Editing a helical minibinder against a YopX domain protein

The target, a YopX protein domain-containing protein from candidate-phylum bacteria: MMNRVVARYIDGRTLRGYTTDFRPDAEVFHLVSREEEEEKSYTIVLNELKAVFFVKQLEGMDPKRPVIKRKFSDVKDKRLVGKKVKVVFNDGEELRGTTLGYSPKRKGFFFTPIDPESNNERIFAILSAVKDITFYD

The starting binder, 75 residues long: RKIDFSGFNVSEKEVDLMLRYIIEVFKMPEEEAEEELLEAIEKWKKEDPKEDVLVAVSYNLQDVQQEMERRRRNQ

Modelled complex:
């Protein structure tokens, strides 16, 4: 009930729920899903994931909904705080955002999407699922 | 700015960037953002001072997100 997250697996599976114990340097965390009026707890292994999405709400976003703001030039105000980054995942998905930075010694890194209307507040990308990271001025 | 960060071997540009990040990403008032940055920097110095402060603070702010959700419930 503390953080609303979507865990996205390398193989395309997703789990949606709440976590109180996510740590970016841990091997696992726990996710509580409340579907069909039943509460289920899952142990999530970070190295099996593509990314962890910290979201505004667990439902209501159509995954096929077009993303209108896809370029850095589409967002020109103080909302772009940090270093501009494009993340390309091994599955071909491209996401643009800003970050304070990353270290290749860590399991992943945080970035914030450039679209202020995105359901994603912060994204923790798992580096083993990332094909390319490009930084922009 | 009420908190003096000059004793932590961080540049003024780095402090400004990290404060703006906390304010804009976590939607936090400036005075609270200064306190959270101080805690994140102190953790960096204690646990991993060889790492880039921006990277370390980015990771140390995860506790801030959990605290904000708890505060919303108390309202």

The site is a stretch of strands and loops. Binder helix 1 lies against the target's V81, L100 and R122. Helix 3 runs from the target's L100–Y102 loop, past P24, F22 and F54, to the target's N-terminus. The target's R23 and R106 add positive charge along the way.

Each design makes one edit to the reference, meaning the best binder so far, which at first is the starting sequence. Every structure here, and every gain, loss or tie, is a computational estimate rather than a measurement.

1. E24→Q, in helix 1, leaves predicted binding about the same. Glutamine rests against the target's V81 just as glutamate does, which suggests that this contact has no need of a negative charge. The reference stays as it is.

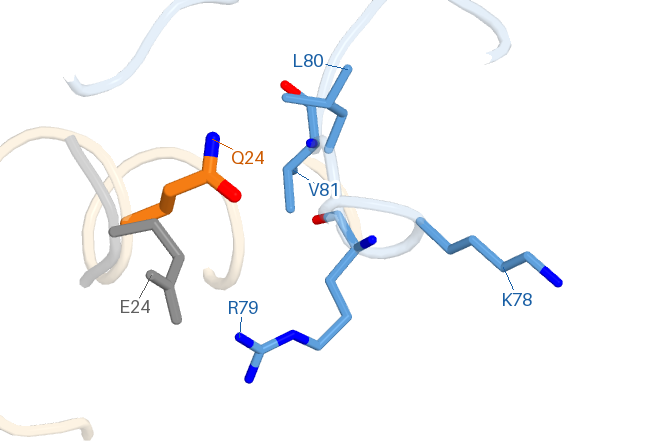
E24→Q beside the target's K78, R79, L80 and V81, with the old side chain in gray, the new one in orange and target residues in blue. Here and below, any dashes link polar atoms that lie close in one sampled model; the description keeps to bonds found in a majority of the models.

2. R73→L, near the end of helix 3, ranks level with the reference. Both side chains touch the target's M1, and leucine's hydrocarbon seems to serve as well as arginine's long stem. The edit is not kept.

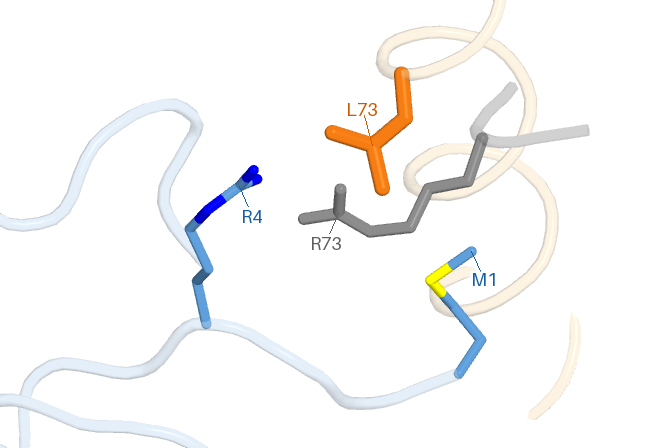
R73→L near the target's M1 and R4, with the old binder laid onto the new pose.

3. With E24→T in helix 1, the prediction hardly moves. Threonine is shorter and branched, yet it still reaches the target's V81. The position apparently accepts several polar side chains, and the reference keeps its glutamate.

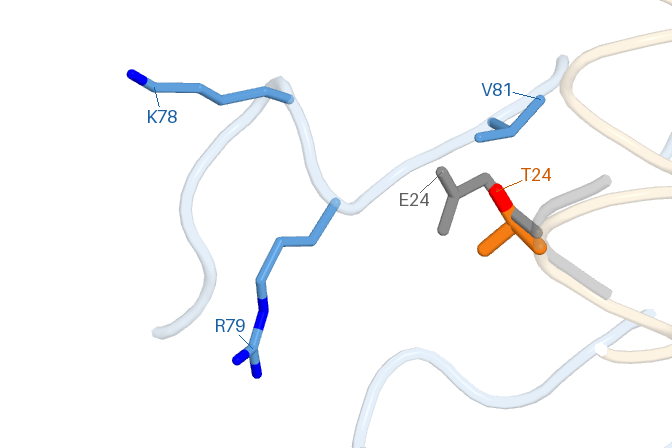
E24→T with the target's K78, R79 and V81.

4. Y59→L, in helix 3, is computed to be roughly neutral. Tyrosine sits among the target's P24, R106 and F124 and hydrogen-bonds to the backbone of G108. Leucine gives up that bond and F124, but holds on to P24 and R106 and finds F110. Nonpolar bulk may be the main requirement here. Tyrosine stays.

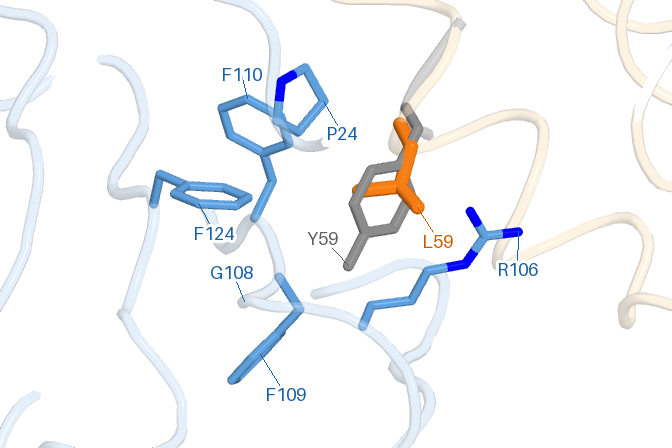
Y59→L among the target's P24, R106, G108, F109, F110 and F124.

5. Y21→R, in helix 1, comes out behind in the prediction. Tyrosine covers the target's V81 and L100 and hydrogen-bonds to R122. Arginine keeps the first two, reaches T98 and T99, and hydrogen-bonds to the target's V81 backbone, T98 and T112. Elsewhere, binder S58 loses its backbone bond to the target's R122. The new bonds may not repay the cost of replacing a ring with a charge on a partly nonpolar patch, so the edit is dropped.

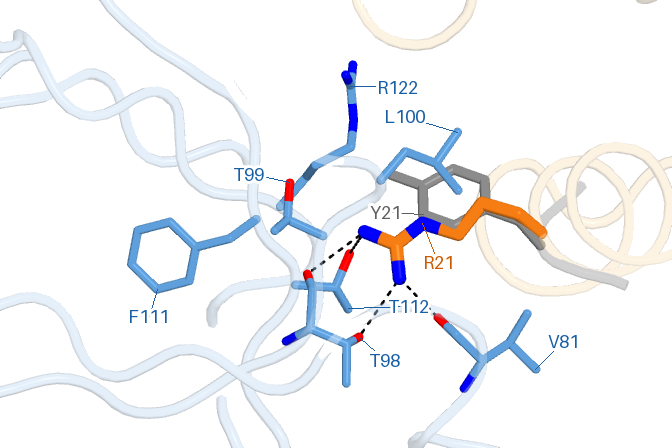
Y21→R with the target's V81, T98, T99, L100, T112 and R122.

6. Q65→N, in helix 3, makes no real difference to predicted binding. The shorter amide leaves the target's F54 and only grazes M1 and N3. Glutamine's contact with F54 therefore seems to count for little, and the reference is unchanged.

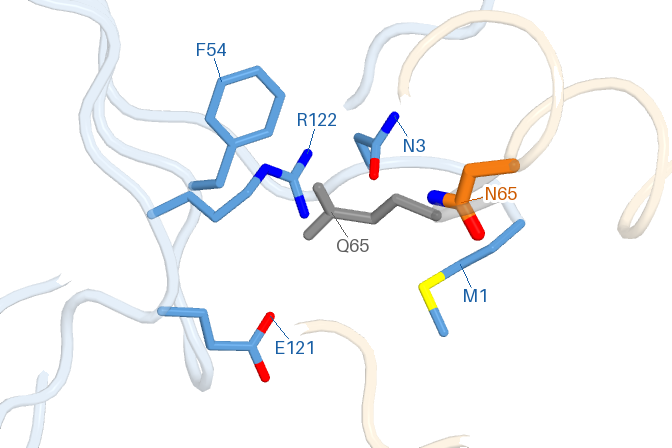
Q65→N near the target's M1, N3 and F54.

7. Q66→R, also in helix 3, ranks about the same as the reference. Glutamine only brushes the target's M2, N3 and T20–F22. Arginine brings a positive charge near the target's R23, but any repulsion appears small, perhaps because both side chains are flexible. The edit is set aside.

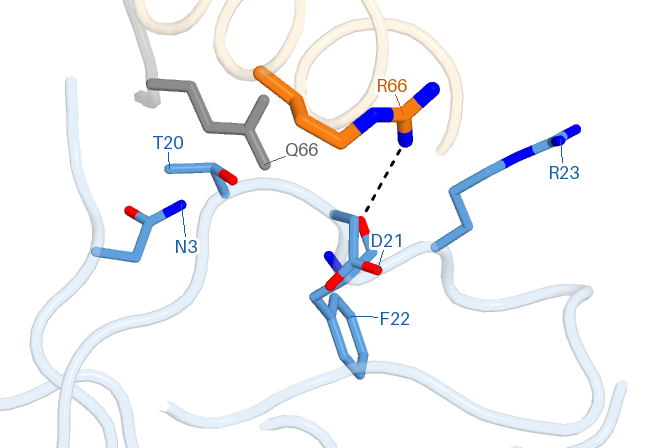
Q66→R near the target's N3, T20, D21, F22 and R23.

8. V55→K, in helix 3, makes the binder far less likely to bind, by the model. Valine nestles against the target's G101 and Y102. The lysine variant cannot be placed reliably on the target, so it offers no new contacts to interpret. A long, charged side chain plausibly does not fit where the helix runs so close to the loop. Valine stays.

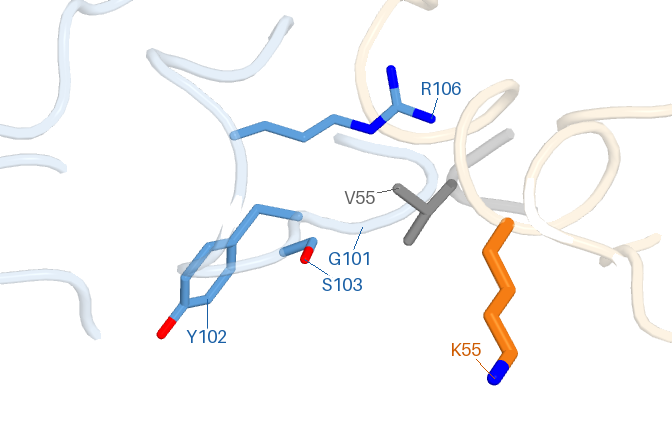
V55→K by the target's G101, Y102, S103 and R106, with the variant laid onto the earlier design's pose.

9. For L54→Y, in helix 3, predicted binding is essentially unchanged. The ring leans on the target's L100 as leucine does. There seems to be room for a larger side chain but no reward for it, and the edit is not adopted.

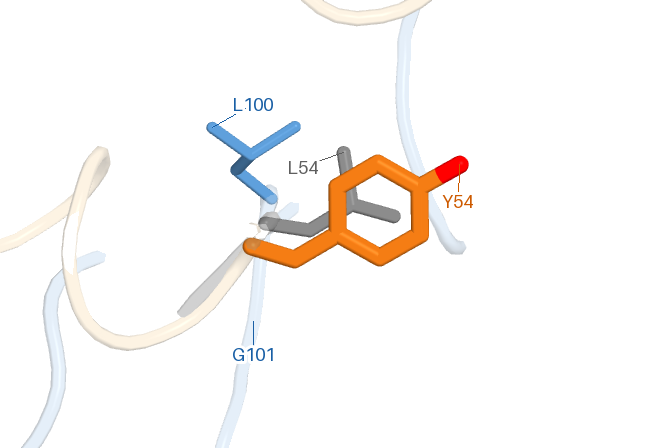
L54→Y with the target's L100 and G101.

10. L54→I, at the same spot, ties with the reference in the prediction. Isoleucine also meets the target's L100, so the exact shape of the hydrophobic group appears to matter little. The starting sequence is still the reference.

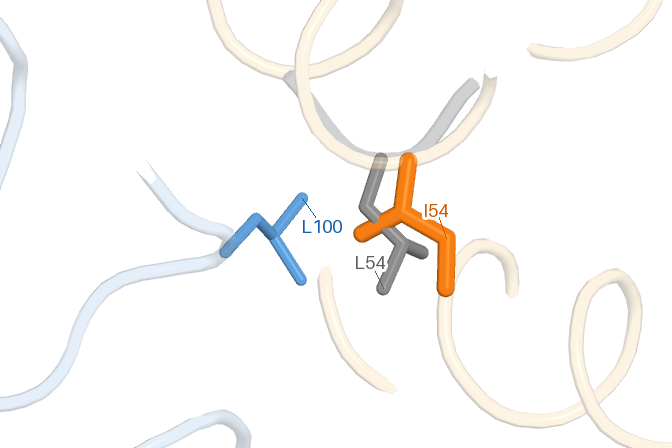
L54→I beside the target's L100.

11. D63→E, in helix 3, comes out ahead in the prediction. Aspartate scarcely reaches the target's R23, while glutamate, one carbon longer, lies against it. The extra reach probably lets the acid make better use of the arginine's positive charge. Nearby, binder Y59 gains contact with the target's G108 and F109, and binder Q66 hydrogen-bonds to the target's N3. This design becomes the reference.

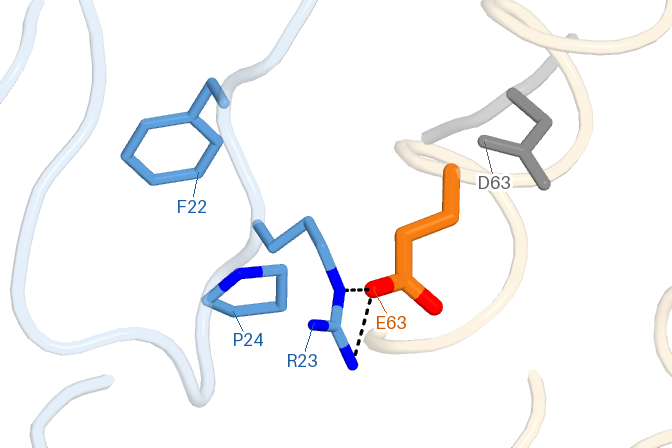
D63→E with the target's F22, R23 and P24.

12. E24→Y, in helix 1, makes predicted binding stronger. Where glutamate touches the target's V81, tyrosine lies against R79. An aromatic ring offers an arginine a broad face, which glutamine and threonine, tried on the starting binder, cannot. Binder Q66 also settles onto the target's T20 and D21, while binder E51 loses its salt bridge to the target's R106, so the gain may not be purely local. The new reference carries E63 and Y24.

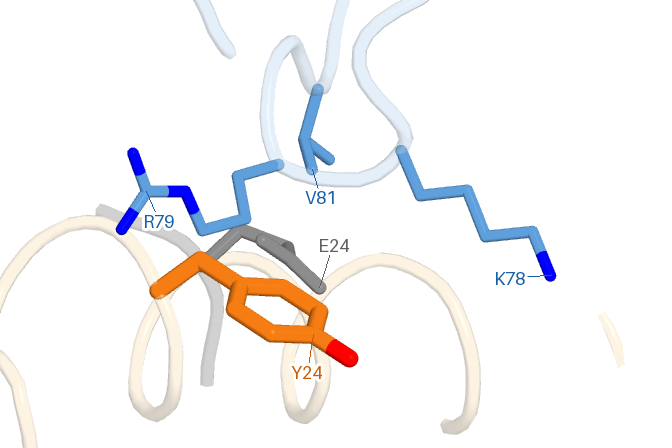
E24→Y with the target's K78, R79 and V81.

13. E63→D, which restores the original helix 3 residue, ranks far worse. In the current reference, glutamate both touches the target's R23 and forms a salt bridge with it, despite the target's acidic D25 nearby. Aspartate makes only glancing contact. The binder shifts on the target, and its Q66 leaves the target's T20 and D21. Since the charge is the same, length is the likely cause. Glutamate stays.

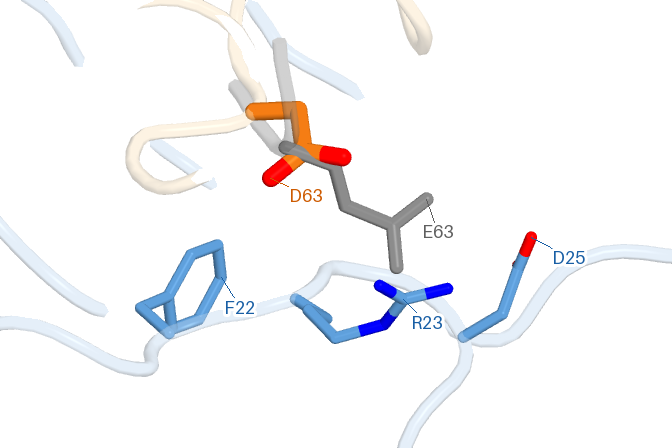
E63→D near the target's F22, R23 and D25.

14. E39→K, in helix 2, is computed to be unfavorable. Neither side chain has a lasting contact with the target. Elsewhere, the salt bridge to the target's R106 passes from binder D48 to E51, but the contacts do not explain the loss. The edit is discarded.

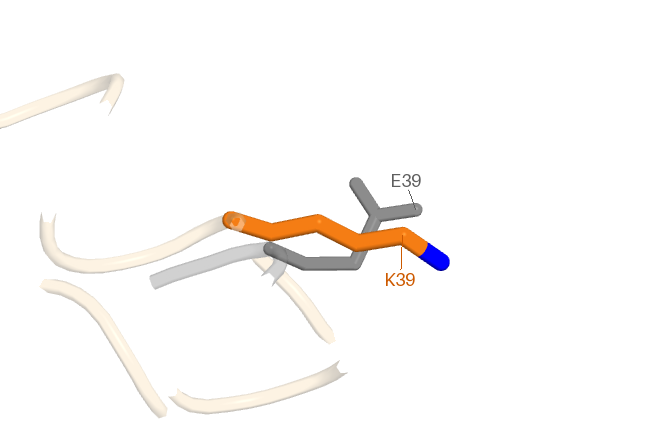
E39→K, with no target residue close enough to be drawn.

15. With Q62→N in helix 3, predicted binding is much weaker. Glutamine reaches in among the target's F22, F54 and F110 and hydrogen-bonds to R122. Asparagine manages only a bond to the F22 backbone, and binder E63 and Q66 lose contacts too. The site seems to need glutamine's length to span the aromatic rings and deliver an amide to the arginine. Glutamine is retained.

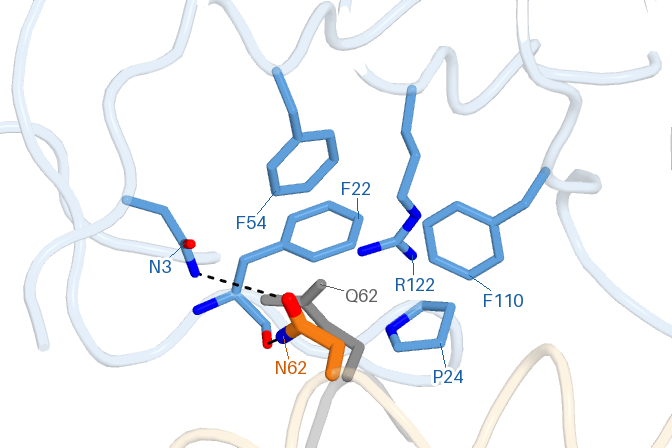
Q62→N among the target's F22, P24, F54, F110 and R122.

16. E63→Y, in helix 3, ranks worse than the reference. Tyrosine gives up glutamate's salt bridge to the target's R23 and finds no stable partner in its place. Aspartate has the charge without the reach, and tyrosine has the size without the charge, so this position probably needs both. The reference holds.

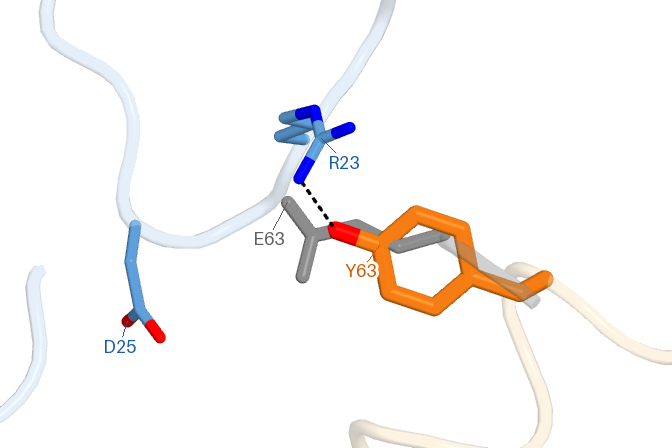
E63→Y near the target's R23 and D25.

17. L54→S, in helix 3, falls far behind in the prediction. In this reference, leucine only skims the target's L100, whereas serine touches it and hydrogen-bonds to its backbone. Binder V25 and Y59 lose contact with the target's R122 and G108, respectively. Given that tyrosine and isoleucine are tolerated in the starting binder, a bulky side chain here may support the binder's own fold. Leucine stays.

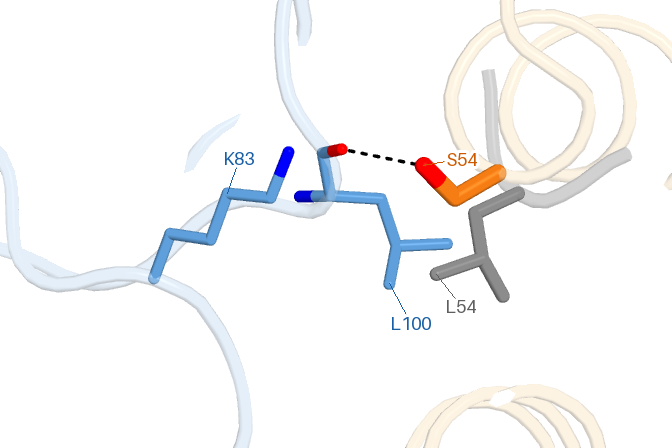
L54→S with the target's K83 and L100.

18. Y21→W, in helix 1, is computed to be favorable. Tryptophan keeps tyrosine's contacts with the target's V81 and L100 and extends over T98, T99 and T112. Arginine reaches much the same patch in design 5 and ranks worse, so the benefit probably comes from covering it with a broad, uncharged ring. Binder E51 also regains its salt bridge to the target's R106. W21 joins E63 and Y24 in the reference.

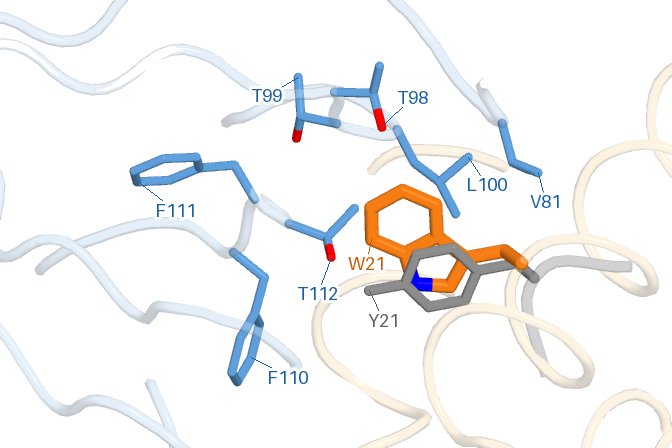
Y21→W with the target's V81, T98, T99, L100 and T112.

19. E51→A, in the loop before helix 3, leaves the binder much less likely to bind, by the model. Alanine cannot form glutamate's salt bridge with the target's R106 and makes no lasting contact of its own. Binder W21 and V25 also lose the target's T112, and binder Y59 loses a bond to the target's S103 backbone. Design 12 improves without the E51 bridge, though binder D48 pairs with the target's R106 there, so what matters may be having an acid in this loop engaged with that arginine. The edit is not kept.

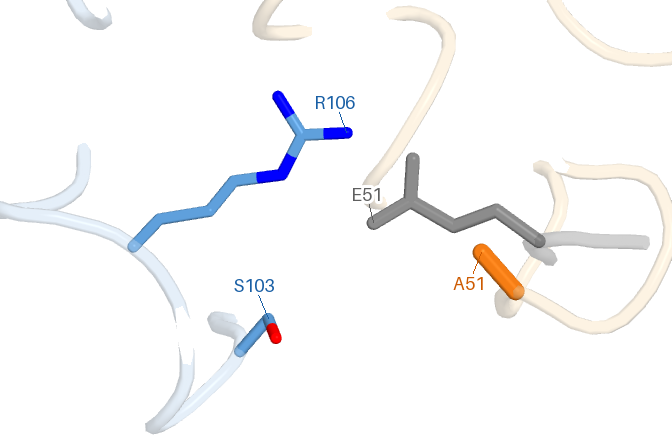
E51→A near the target's S103 and R106.

The best binder overall is design 18, which carries D63→E, E24→Y and Y21→W. It ranks far better than the start, and its interface is predicted with confidence.

Its sequence: RKIDFSGFNVSEKEVDLMLRWIIYVFKMPEEEAEEELLEAIEKWKKEDPKEDVLVAVSYNLQEVQQEMERRRRNQ

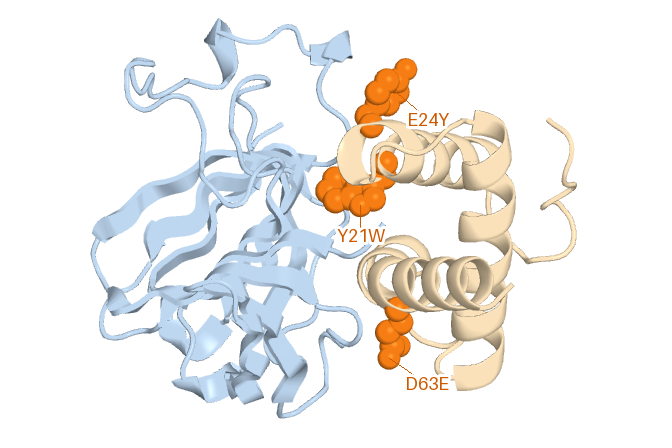
The final complex, with the target in pale blue, the binder in pale orange and the side chains that differ from the start as orange spheres.

So what does this target want? On binder helix 1, the predictions favor aromatic rings. W21 covers the target's V81, T98–L100 and T112. Y24 sits at the edge of that patch, against the target's R79 in one model and V81 in the final one. Binder L17, V25 and F26 add contacts with the target's L100 and R122, though no edit tests them.

On helix 3, the predictions favor a compact valine at 55 against the target's G101 and Y102, and a bulky hydrophobic residue at 54. Tyrosine or leucine serves at 59, beside the target's P24 and R106. Polar side chains need reach: glutamine at 62 for the target's phenylalanines and R122, and glutamate at 63 for its R23. In the preceding loop, binder E51 is worth keeping opposite the target's R106. Binder positions 65, 66 and 73 each tolerate the one edit tried.

The predictions argue against a positive charge at binder position 21 or 55, shorter side chains at 62 or 63, a small polar residue at 54, and removing the acid at 51 or 63. They also disfavor lysine at 39, away from the interface. Extra hydrogen bonds alone are a poor guide, since both R21 and S54 add them and both weaken predicted binding.